Mutating an antibody Fv against an Sm domain protein

The target, an Sm domain-containing protein from TACK group archaea: MEMSKYSEQDDMTAKNPLSVIFKHVGSTITVVLKSGEKYTGILSKVDNYMNLLIDEAIEEYGDKTTRYGRVLIRGNNILYIQLNKL

The starting Fv: VH: QVQLVQSGAEVKKPGSSVKVSCKASGYTSTDYTDSWVRQAPGQGLEWMGRIIPLFDDTNYAQKFQGRVTITADKSTSTAYMELSSLRSEDTAVYYCARNGLSELGGGKTLYWGQGTTVTVSS VL: QSVLTQPPSASGTPGQRVTISCSGSSSNFRRSRFNWYQQLPGTAPKLLIYDNNKRPRGVPDRFSGSKSGTSASLAISGLQSEDEADYYCAAQDGRLSPWVFGGGIKLTVL

Here is the predicted structure of the unmutated complex.
Amino acid sequence: MEMSKYSEQDDMTAKNPLSVIFKHVGSTITVVLKSGEKYTGILSKVDNYMNLLIDEAIEEYGDKTTRYGRVLIRGNNILYIQLNKL
Amino acid sequence: QVQLVQSGAEVKKPGSSVKVSCKASGYTSTDYTDSWVRQAPGQGLEWMGRIIPLFDDTNYAQKFQGRVTITADKSTSTAYMELSSLRSEDTAVYYCARNGLSELGGGKTLYWGQGTTVTVSS
Amino acid sequence: QSVLTQPPSASGTPGQRVTISCSGSSSNFRRSRFNWYQQLPGTAPKLLIYDNNKRPRGVPDRFSGSKSGTSASLAISGLQSEDEADYYCAAQDGRLSPWVFGGGIKLTVL
Repeated sequence: MEMSKYSEQDDMTAKNPLSVIFKHVGSTITVVLKSGEKYTGILSKVDNYMNLLIDEAIEEYGDKTTRYGRVLIRGNNILYIQLNKL
Repeated sequence: QVQLVQSGAEVKKPGSSVKVSCKASGYTSTDYTDSWVRQAPGQGLEWMGRIIPLFDDTNYAQKFQGRVTITADKSTSTAYMELSSLRSEDTAVYYCARNGLSELGGGKTLYWGQGTTVTVSS
Repeated sequence: QSVLTQPPSASGTPGQRVTISCSGSSSNFRRSRFNWYQQLPGTAPKLLIYDNNKRPRGVPDRFSGSKSGTSASLAISGLQSEDEADYYCAAQDGRLSPWVFGGGIKLTVL
């Protein structure tokens, strides 16, 4: 998997957490929302605002597990992202 | 109050293309999908495809793959569906439908346009 | 290919409860969420039920939905003459996935 050499987050400054996430496109990630939901699925797309498109997503919230398939997660709702080793 | 307003009716010859627009008013969120559904005279509803404008991400029904192109202009909250190589069987009412999205179990808000009649006649 | 089957018609009398069925052809529908749409003659479809059993704002509570395995049902209690319409089920594996429509069912109020 190769991220674009030229992205808005990679210009003349230091690399940022977004560039790390771009490298995980195609990989399974876990996203925990500020509201407590946890989504595990395949990262399909990410934009410069950390909006995420997740395939085959499974939501965990409390004692419930729900299969959602493809979901859109807004970056401003994300508490943190767990990246699996490549 | 959200309204989806579609472009007007069209009469087309076989082999030509049609492009239908669908503009939303009163909608301020960027978290949505726009789907296109058609209904031939006396027939049921048939899903054609959808776009996620935020990512310019499209998904087309296999029946229409290669003939349909769905695009969006987020700045005007407008979606477009273009169907090429028209045949008489493509005579139908074409609907756009907008679904608001939310990770938090989002209240399903699904709005339909009024429909656009496309008639393909030789 | 995955298909949703609805009977072509149903009928009832005012005040009765009518149940309209929708049957999935594939085990994949077990994961699906079902929507129901009402289409009055000459109009665009209207969402009645989403996510199997939830009603959007403005839909009377005499409309209810349910799911069992790969099948879904729409119940209409207290049937009224204005309920005469075509009713479509649709299934989706997730909110961004393709929609699969049933063939529709014409409900006649006698």

The site lay mostly on target strands. It combined hydrophobic residues (Val46, Leu52, Leu53, Tyr68, Val71, Leu72) with basic ones (Lys45, Arg67, Arg74 and, in a loop, Arg70), along with Asp47, Asn51, Thr66 and Gly69. Below, antibody residues carry a VH or VL label, and unlabelled residues belong to the target. Numbering is sequential along each chain and follows no antibody scheme. All structures and effects were computed, and none was confirmed by experiment.

1. VL Asp93Glu + VL Arg95Pro, both in CDR-L3, had a large positive predicted effect, and this candidate became the current lead. VL Arg95 had only grazed Tyr68 and Arg70, whereas the proline sat against Tyr68 and Val71. The light contact at VL position 93 moved from Tyr68 to Arg67. Proline may have helped by stiffening the loop and removing a positive charge near Arg70, but neither mutation was tested alone.

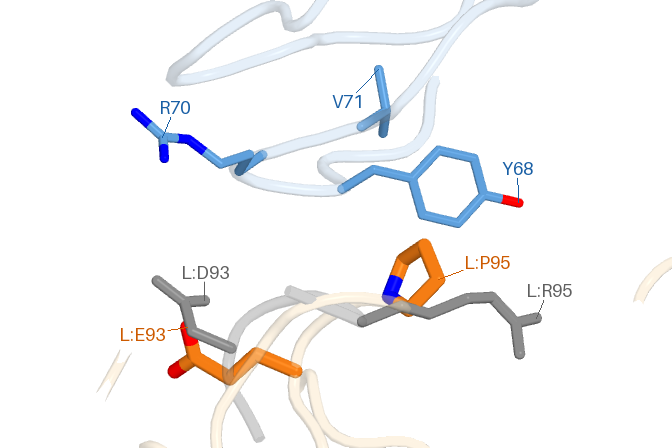
VL Arg95Pro and VL Asp93Glu near Tyr68, Arg70 and Val71, with old side chains gray, new ones orange and target residues blue. These views use one predicted model apiece and draw its polar contacts as dashes; the discussion ignores those that don't recur across predictions.

2. For VH Asp31Glu + VL Arg31Lys + VL Leu96Val, the predicted effect was strongly negative. VH Glu31 added a salt bridge to Arg74, and VL Lys31 withdrew from the like-charged Arg67, both seemingly favorable changes. However, VL Leu96 had covered Arg70 and Val71, and the shorter valine reached only Arg70. That lost hydrophobic contact is a plausible cause, though it was not isolated.

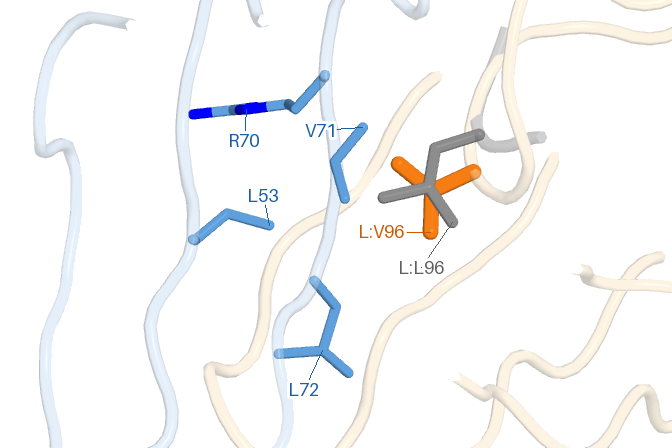
VL Leu96Val beside target Leu53, Arg70, Val71 and Leu72.

3. VL Arg33Thr, in CDR-L1, gave a negative predicted effect. The arginine had lain against Tyr68, while threonine made no consistent contact, presumably being too short to reach the ring.

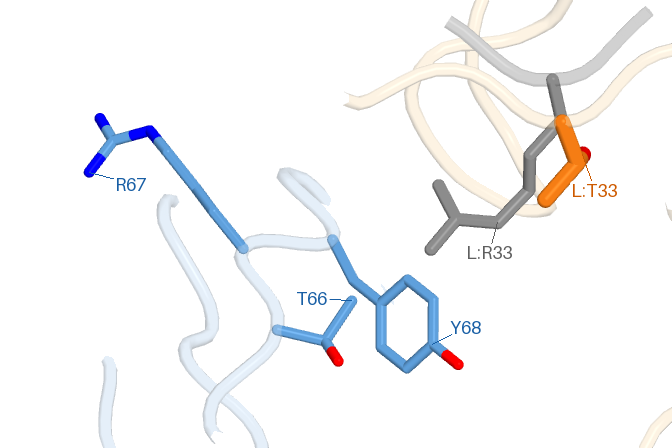
VL Arg33Thr with target Thr66, Arg67 and Tyr68.

4. The predicted effect of VH Phe55Arg, in CDR-H2, was strongly negative. The phenylalanine had nestled among Lys45, Val46, Asp47, Asn51, Leu52, Leu53 and Leu72, with a backbone hydrogen bond to Lys45. With arginine, the complex could not be modelled reliably. This partly hydrophobic patch probably accommodates a ring much better than a positive charge next to Lys45.

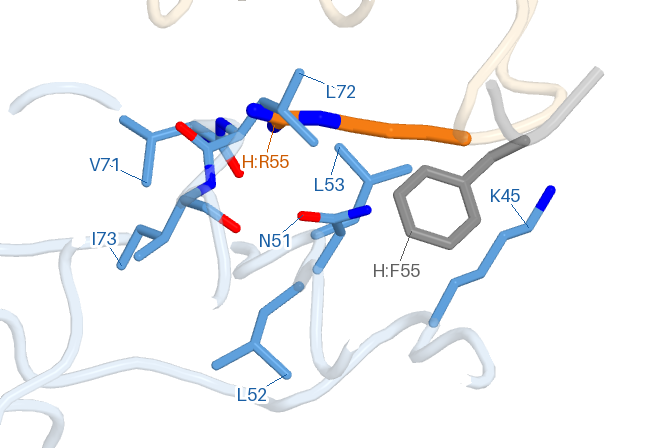
VH Phe55Arg laid onto the earlier pose, among target residues including Lys45, Asn51, Leu53 and Leu72.

5. VH Asp57Leu had a large negative predicted effect. The aspartate had formed salt bridges to Lys45 and Arg70 while resting against Leu53, and the mutant had no dependable binding geometry. Leucine might suit Leu53, but it cannot balance those basic neighbors, which likely explains the loss.

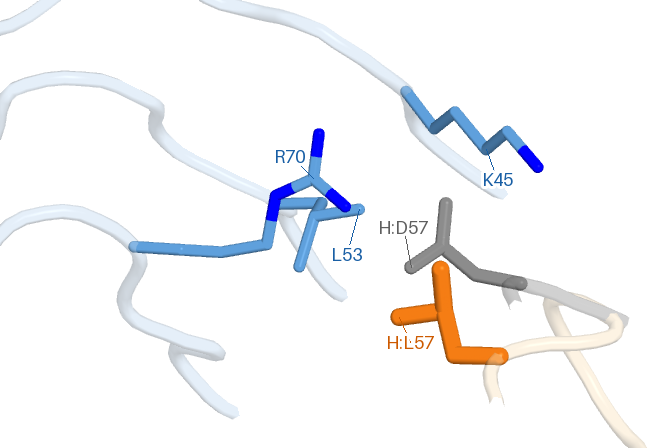
VH Asp57Leu with target Lys45, Leu53 and Arg70.

6. With VH Ile52Leu the predicted effect was positive, and the mutation was carried forward. Isoleucine had pressed against Leu53, whereas leucine only brushed Leu53 and Leu72. Nearby, VH Leu54 gained contact with Leu72, and VH Asp57 settled against Arg70 while giving up its Lys45 salt bridge. The benefit may therefore have come from how the different branching let CDR-H2 sit.

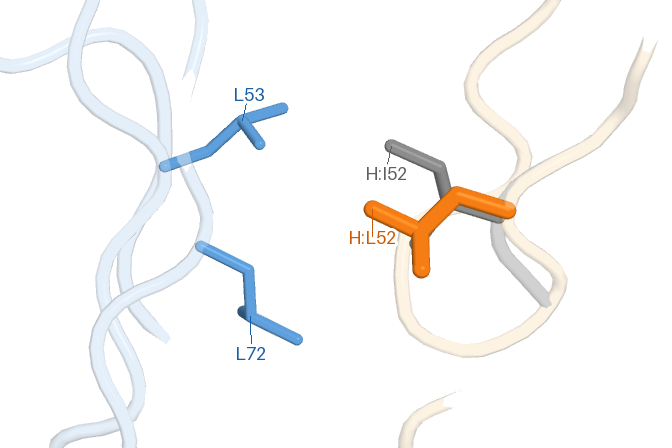
VH Ile52Leu beside target Leu53 and Leu72.

7. VH Asp31Pro + VH Leu52Arg + VH Asp57Glu produced a strongly negative predicted effect. In the current lead, these positions met Arg74, the Leu53 and Leu72 pair, and Arg70, respectively. The candidate could not be placed on the target with any certainty. An arginine facing two leucines is suspect, but the proline or the longer acid could also have contributed.

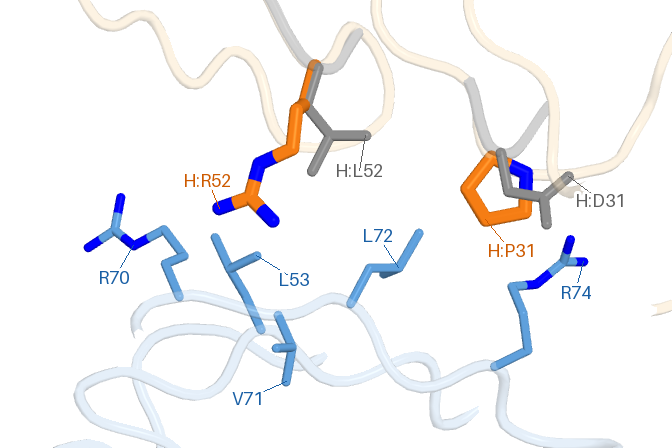
VH Asp31Pro and VH Leu52Arg laid onto the earlier pose, near target Leu53, Arg70, Leu72 and Arg74.

8. For VH Asp57Lys + VL Arg33Met, the predicted effect was large and negative. VH Lys57 touched Lys45 and Leu53 but replaced the Arg70 salt bridge with a like charge, and VL Met33 lost Tyr68. VH Phe55 also lost its hydrogen bond and its Leu52 contact. New contacts from VH Glu103 to Asn77 and from VL Arg31 to Thr66 apparently could not compensate.

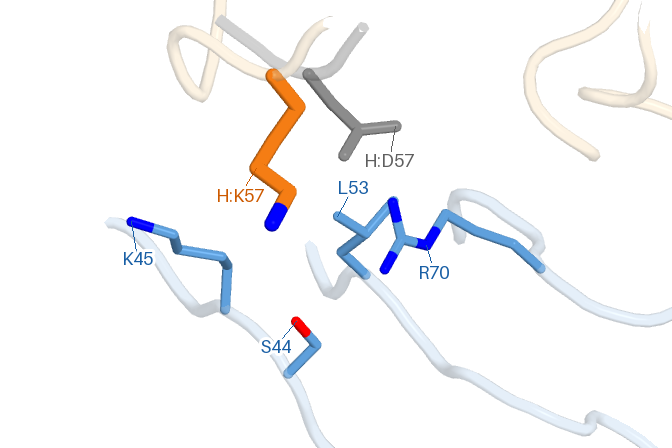
VH Asp57Lys among target Ser44, Lys45, Leu53 and Arg70.

9. VH Thr30Ser + VL Leu96Ile + VL Ser97Leu was strongly negative in its predicted effect. VH Ser30 lost a faint contact with Arg74, VL Ile96 retained Arg70 and Val71, and VL Leu97 skimmed Arg70 where serine had skimmed Tyr68. These small contact changes do not explain so large a loss.

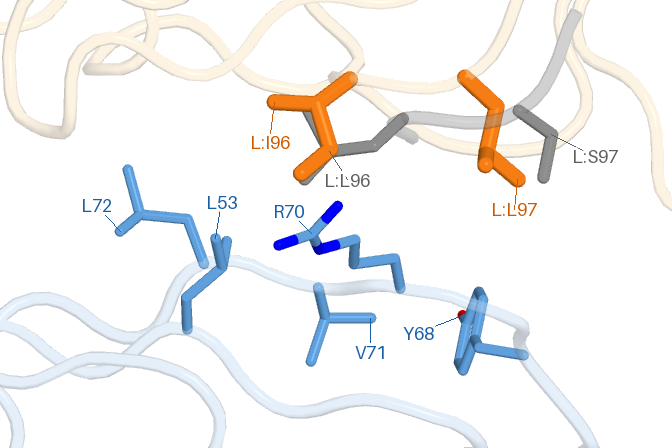
VL Leu96Ile and VL Ser97Leu near target residues including Tyr68, Arg70 and Val71.

10. VH Thr30Asn + VH Glu103Leu + VH Leu110Glu had a positive predicted effect and became the current lead. VH Asn30 hydrogen-bonded to Arg74, which threonine had scarcely reached, while VH Asp31 lost its salt bridge to that arginine. Neither CDR-H3 position contacted the target consistently before or after. The amide's new bond is the most visible explanation, although indirect effects of the other mutations remain possible.

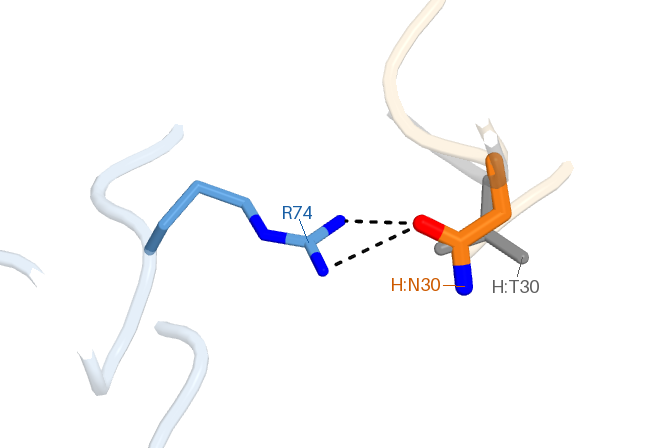
VH Thr30Asn beside target Arg74.

11. The predicted effect of VH Asp31Asn was essentially neutral, so the current lead stayed. Both side chains lay against Arg74, suggesting that a negative charge was dispensable here, at least with VH Asn30 present.

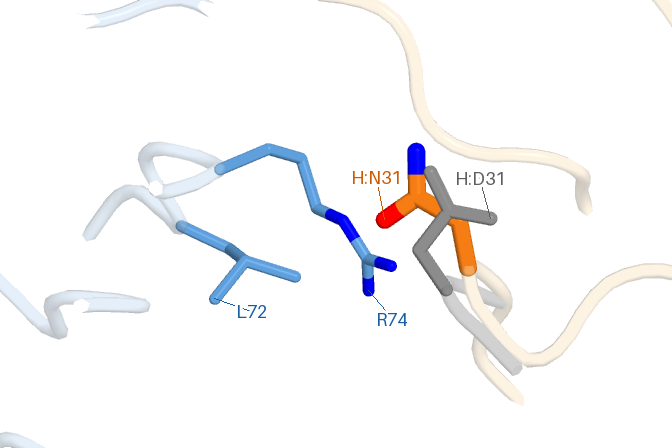
VH Asp31Asn with target Leu72 and Arg74.

12. VH Phe55Val gave a negative predicted effect. Valine kept the backbone hydrogen bond and the contacts with Lys45 and Leu53, but lost Val46, Asp47, Asn51, Leu52 and Leu72. Its neighbors adjusted: VH Leu52 closed on Leu72, VH Leu54 traded Asn51 for Arg74, and VH Asp31 regained its salt bridge. A small hydrophobic residue seemed able to hold the pose without replacing the ring's broad coverage.

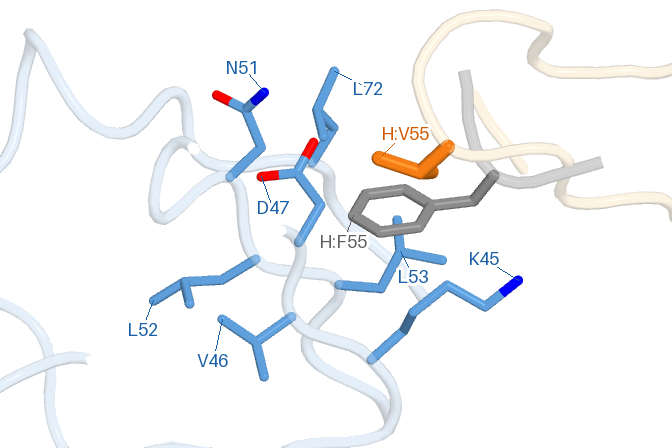
VH Phe55Val among target Lys45, Val46, Asp47, Asn51, Leu52, Leu53 and Leu72.

13. With VH Leu52Ile + VH Leu103Ser + VL Glu93Pro, the predicted effect was strongly negative. VH Ile52 still brushed Leu53 and Leu72, but VH Asp57 regained the Lys45 salt bridge and lay less closely against Arg70, reversing its shift in candidate 6. VH position 103 still had no stable contact. VL Glu93 had grazed Arg67, Tyr68 and Gly69, whereas proline grazed only Tyr68, against which VL Pro95 now sat more firmly. Undoing a favorable mutation probably contributed, but the contacts do not account for the size of the loss.

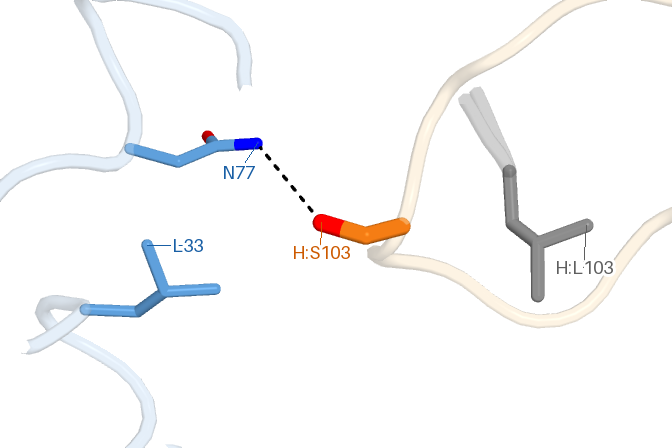
VH Leu103Ser near target Leu33 and Asn77, with the earlier binder laid onto the new pose.

14. VH Asn30Tyr + VH Phe55Val had a large negative predicted effect. Valine again covered only Lys45 and Leu53, and tyrosine lost the hydrogen bond to Arg74 without finding another partner. Since valine alone had cost less in candidate 12, the comparison suggests that VH Asn30 made a contribution of its own.

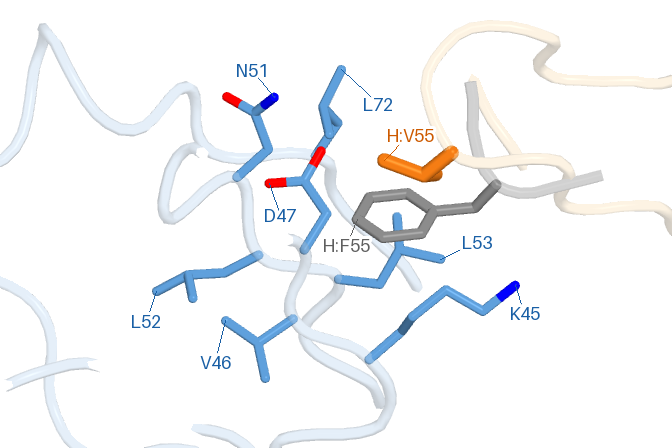
VH Phe55Val facing target residues including Lys45, Asn51, Leu53 and Leu72.

15. For VH Asp57Ser + VL Glu93Asp, the predicted effect was strongly negative. Serine hydrogen-bonded to Arg70 but gave up the salt bridge and the Leu53 contact, while the shorter VL Asp93 no longer reached Arg67 or Gly69. A neutral hydrogen bond was probably a poor substitute for the ion pair, although the VL mutation may share the cost.

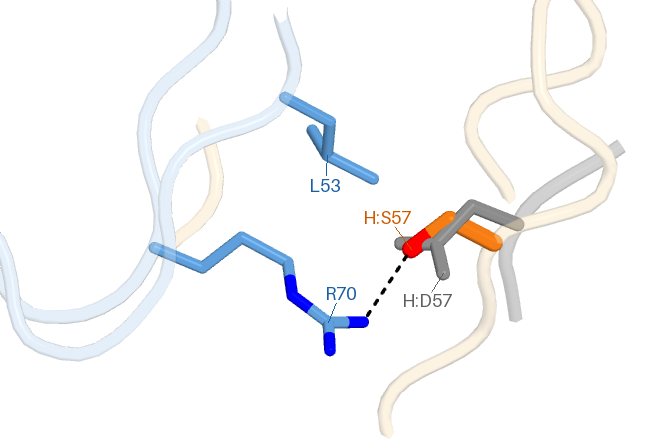
VH Asp57Ser with target Leu53 and Arg70.

16. VL Glu93Asp + VL Pro95Arg, which restored the starting CDR-L3, had a negative predicted effect. VL Asp93 retained only a light touch on Tyr68, VL Arg95 lost the proline's slight contact with that ring, and VL Arg31 no longer lay against Arg67. This supported candidate 1, again without separating the two mutations.

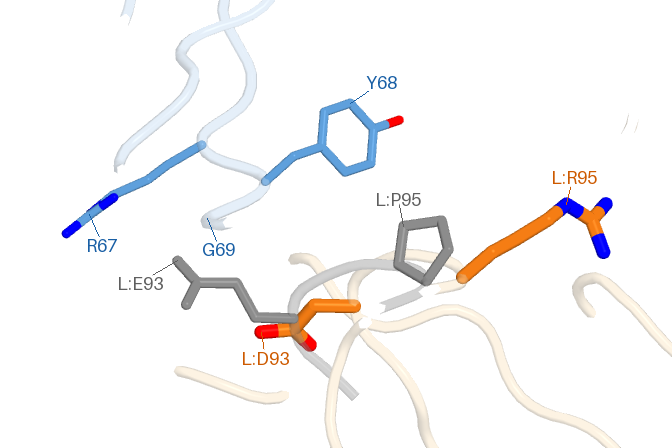
VL Glu93Asp and VL Pro95Arg beside target Arg67, Tyr68 and Gly69.

The best design overall was candidate 10: VH: QVQLVQSGAEVKKPGSSVKVSCKASGYTSNDYTDSWVRQAPGQGLEWMGRILPLFDDTNYAQKFQGRVTITADKSTSTAYMELSSLRSEDTAVYYCARNGLSLLGGGKTEYWGQGTTVTVSS VL: QSVLTQPPSASGTPGQRVTISCSGSSSNFRRSRFNWYQQLPGTAPKLLIYDNNKRPRGVPDRFSGSKSGTSASLAISGLQSEDEADYYCAAQEGPLSPWVFGGGIKLTVL

It carried VH Thr30Asn + VH Ile52Leu + VH Glu103Leu + VH Leu110Glu + VL Asp93Glu + VL Arg95Pro. Their combined predicted effect relative to the start was strongly positive, and the interface was modelled with confidence.

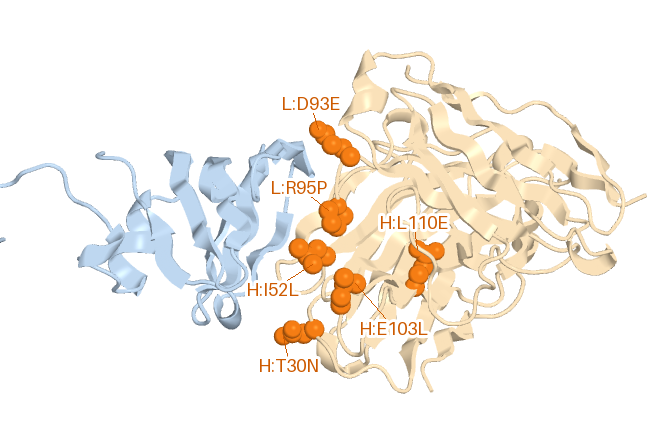
The final complex, with the target pale blue, the binder pale orange and side chains that differ from the start as orange spheres.

The predictions favor a binder centered on CDR-H2, with a large hydrophobic ring at VH Phe55 and an aspartate at VH position 57 to pair with Arg70. Leucines at VH positions 52, 54 and 101 gather around Leu72, although only the first was varied. Arg74 appears to prefer a hydrogen-bonding amide at VH position 30, while VH position 31 accepts aspartate or asparagine. Along the stretch from Arg67 to Val71, the predictions favor the long VL Arg33 against Tyr68, VL Glu93 with VL Pro95 and, less certainly, VL Leu96 over Arg70 and Val71. They argue against adding positive charge to CDR-H2, removing the acid at VH position 57, or shortening VH Phe55 or VL Arg33.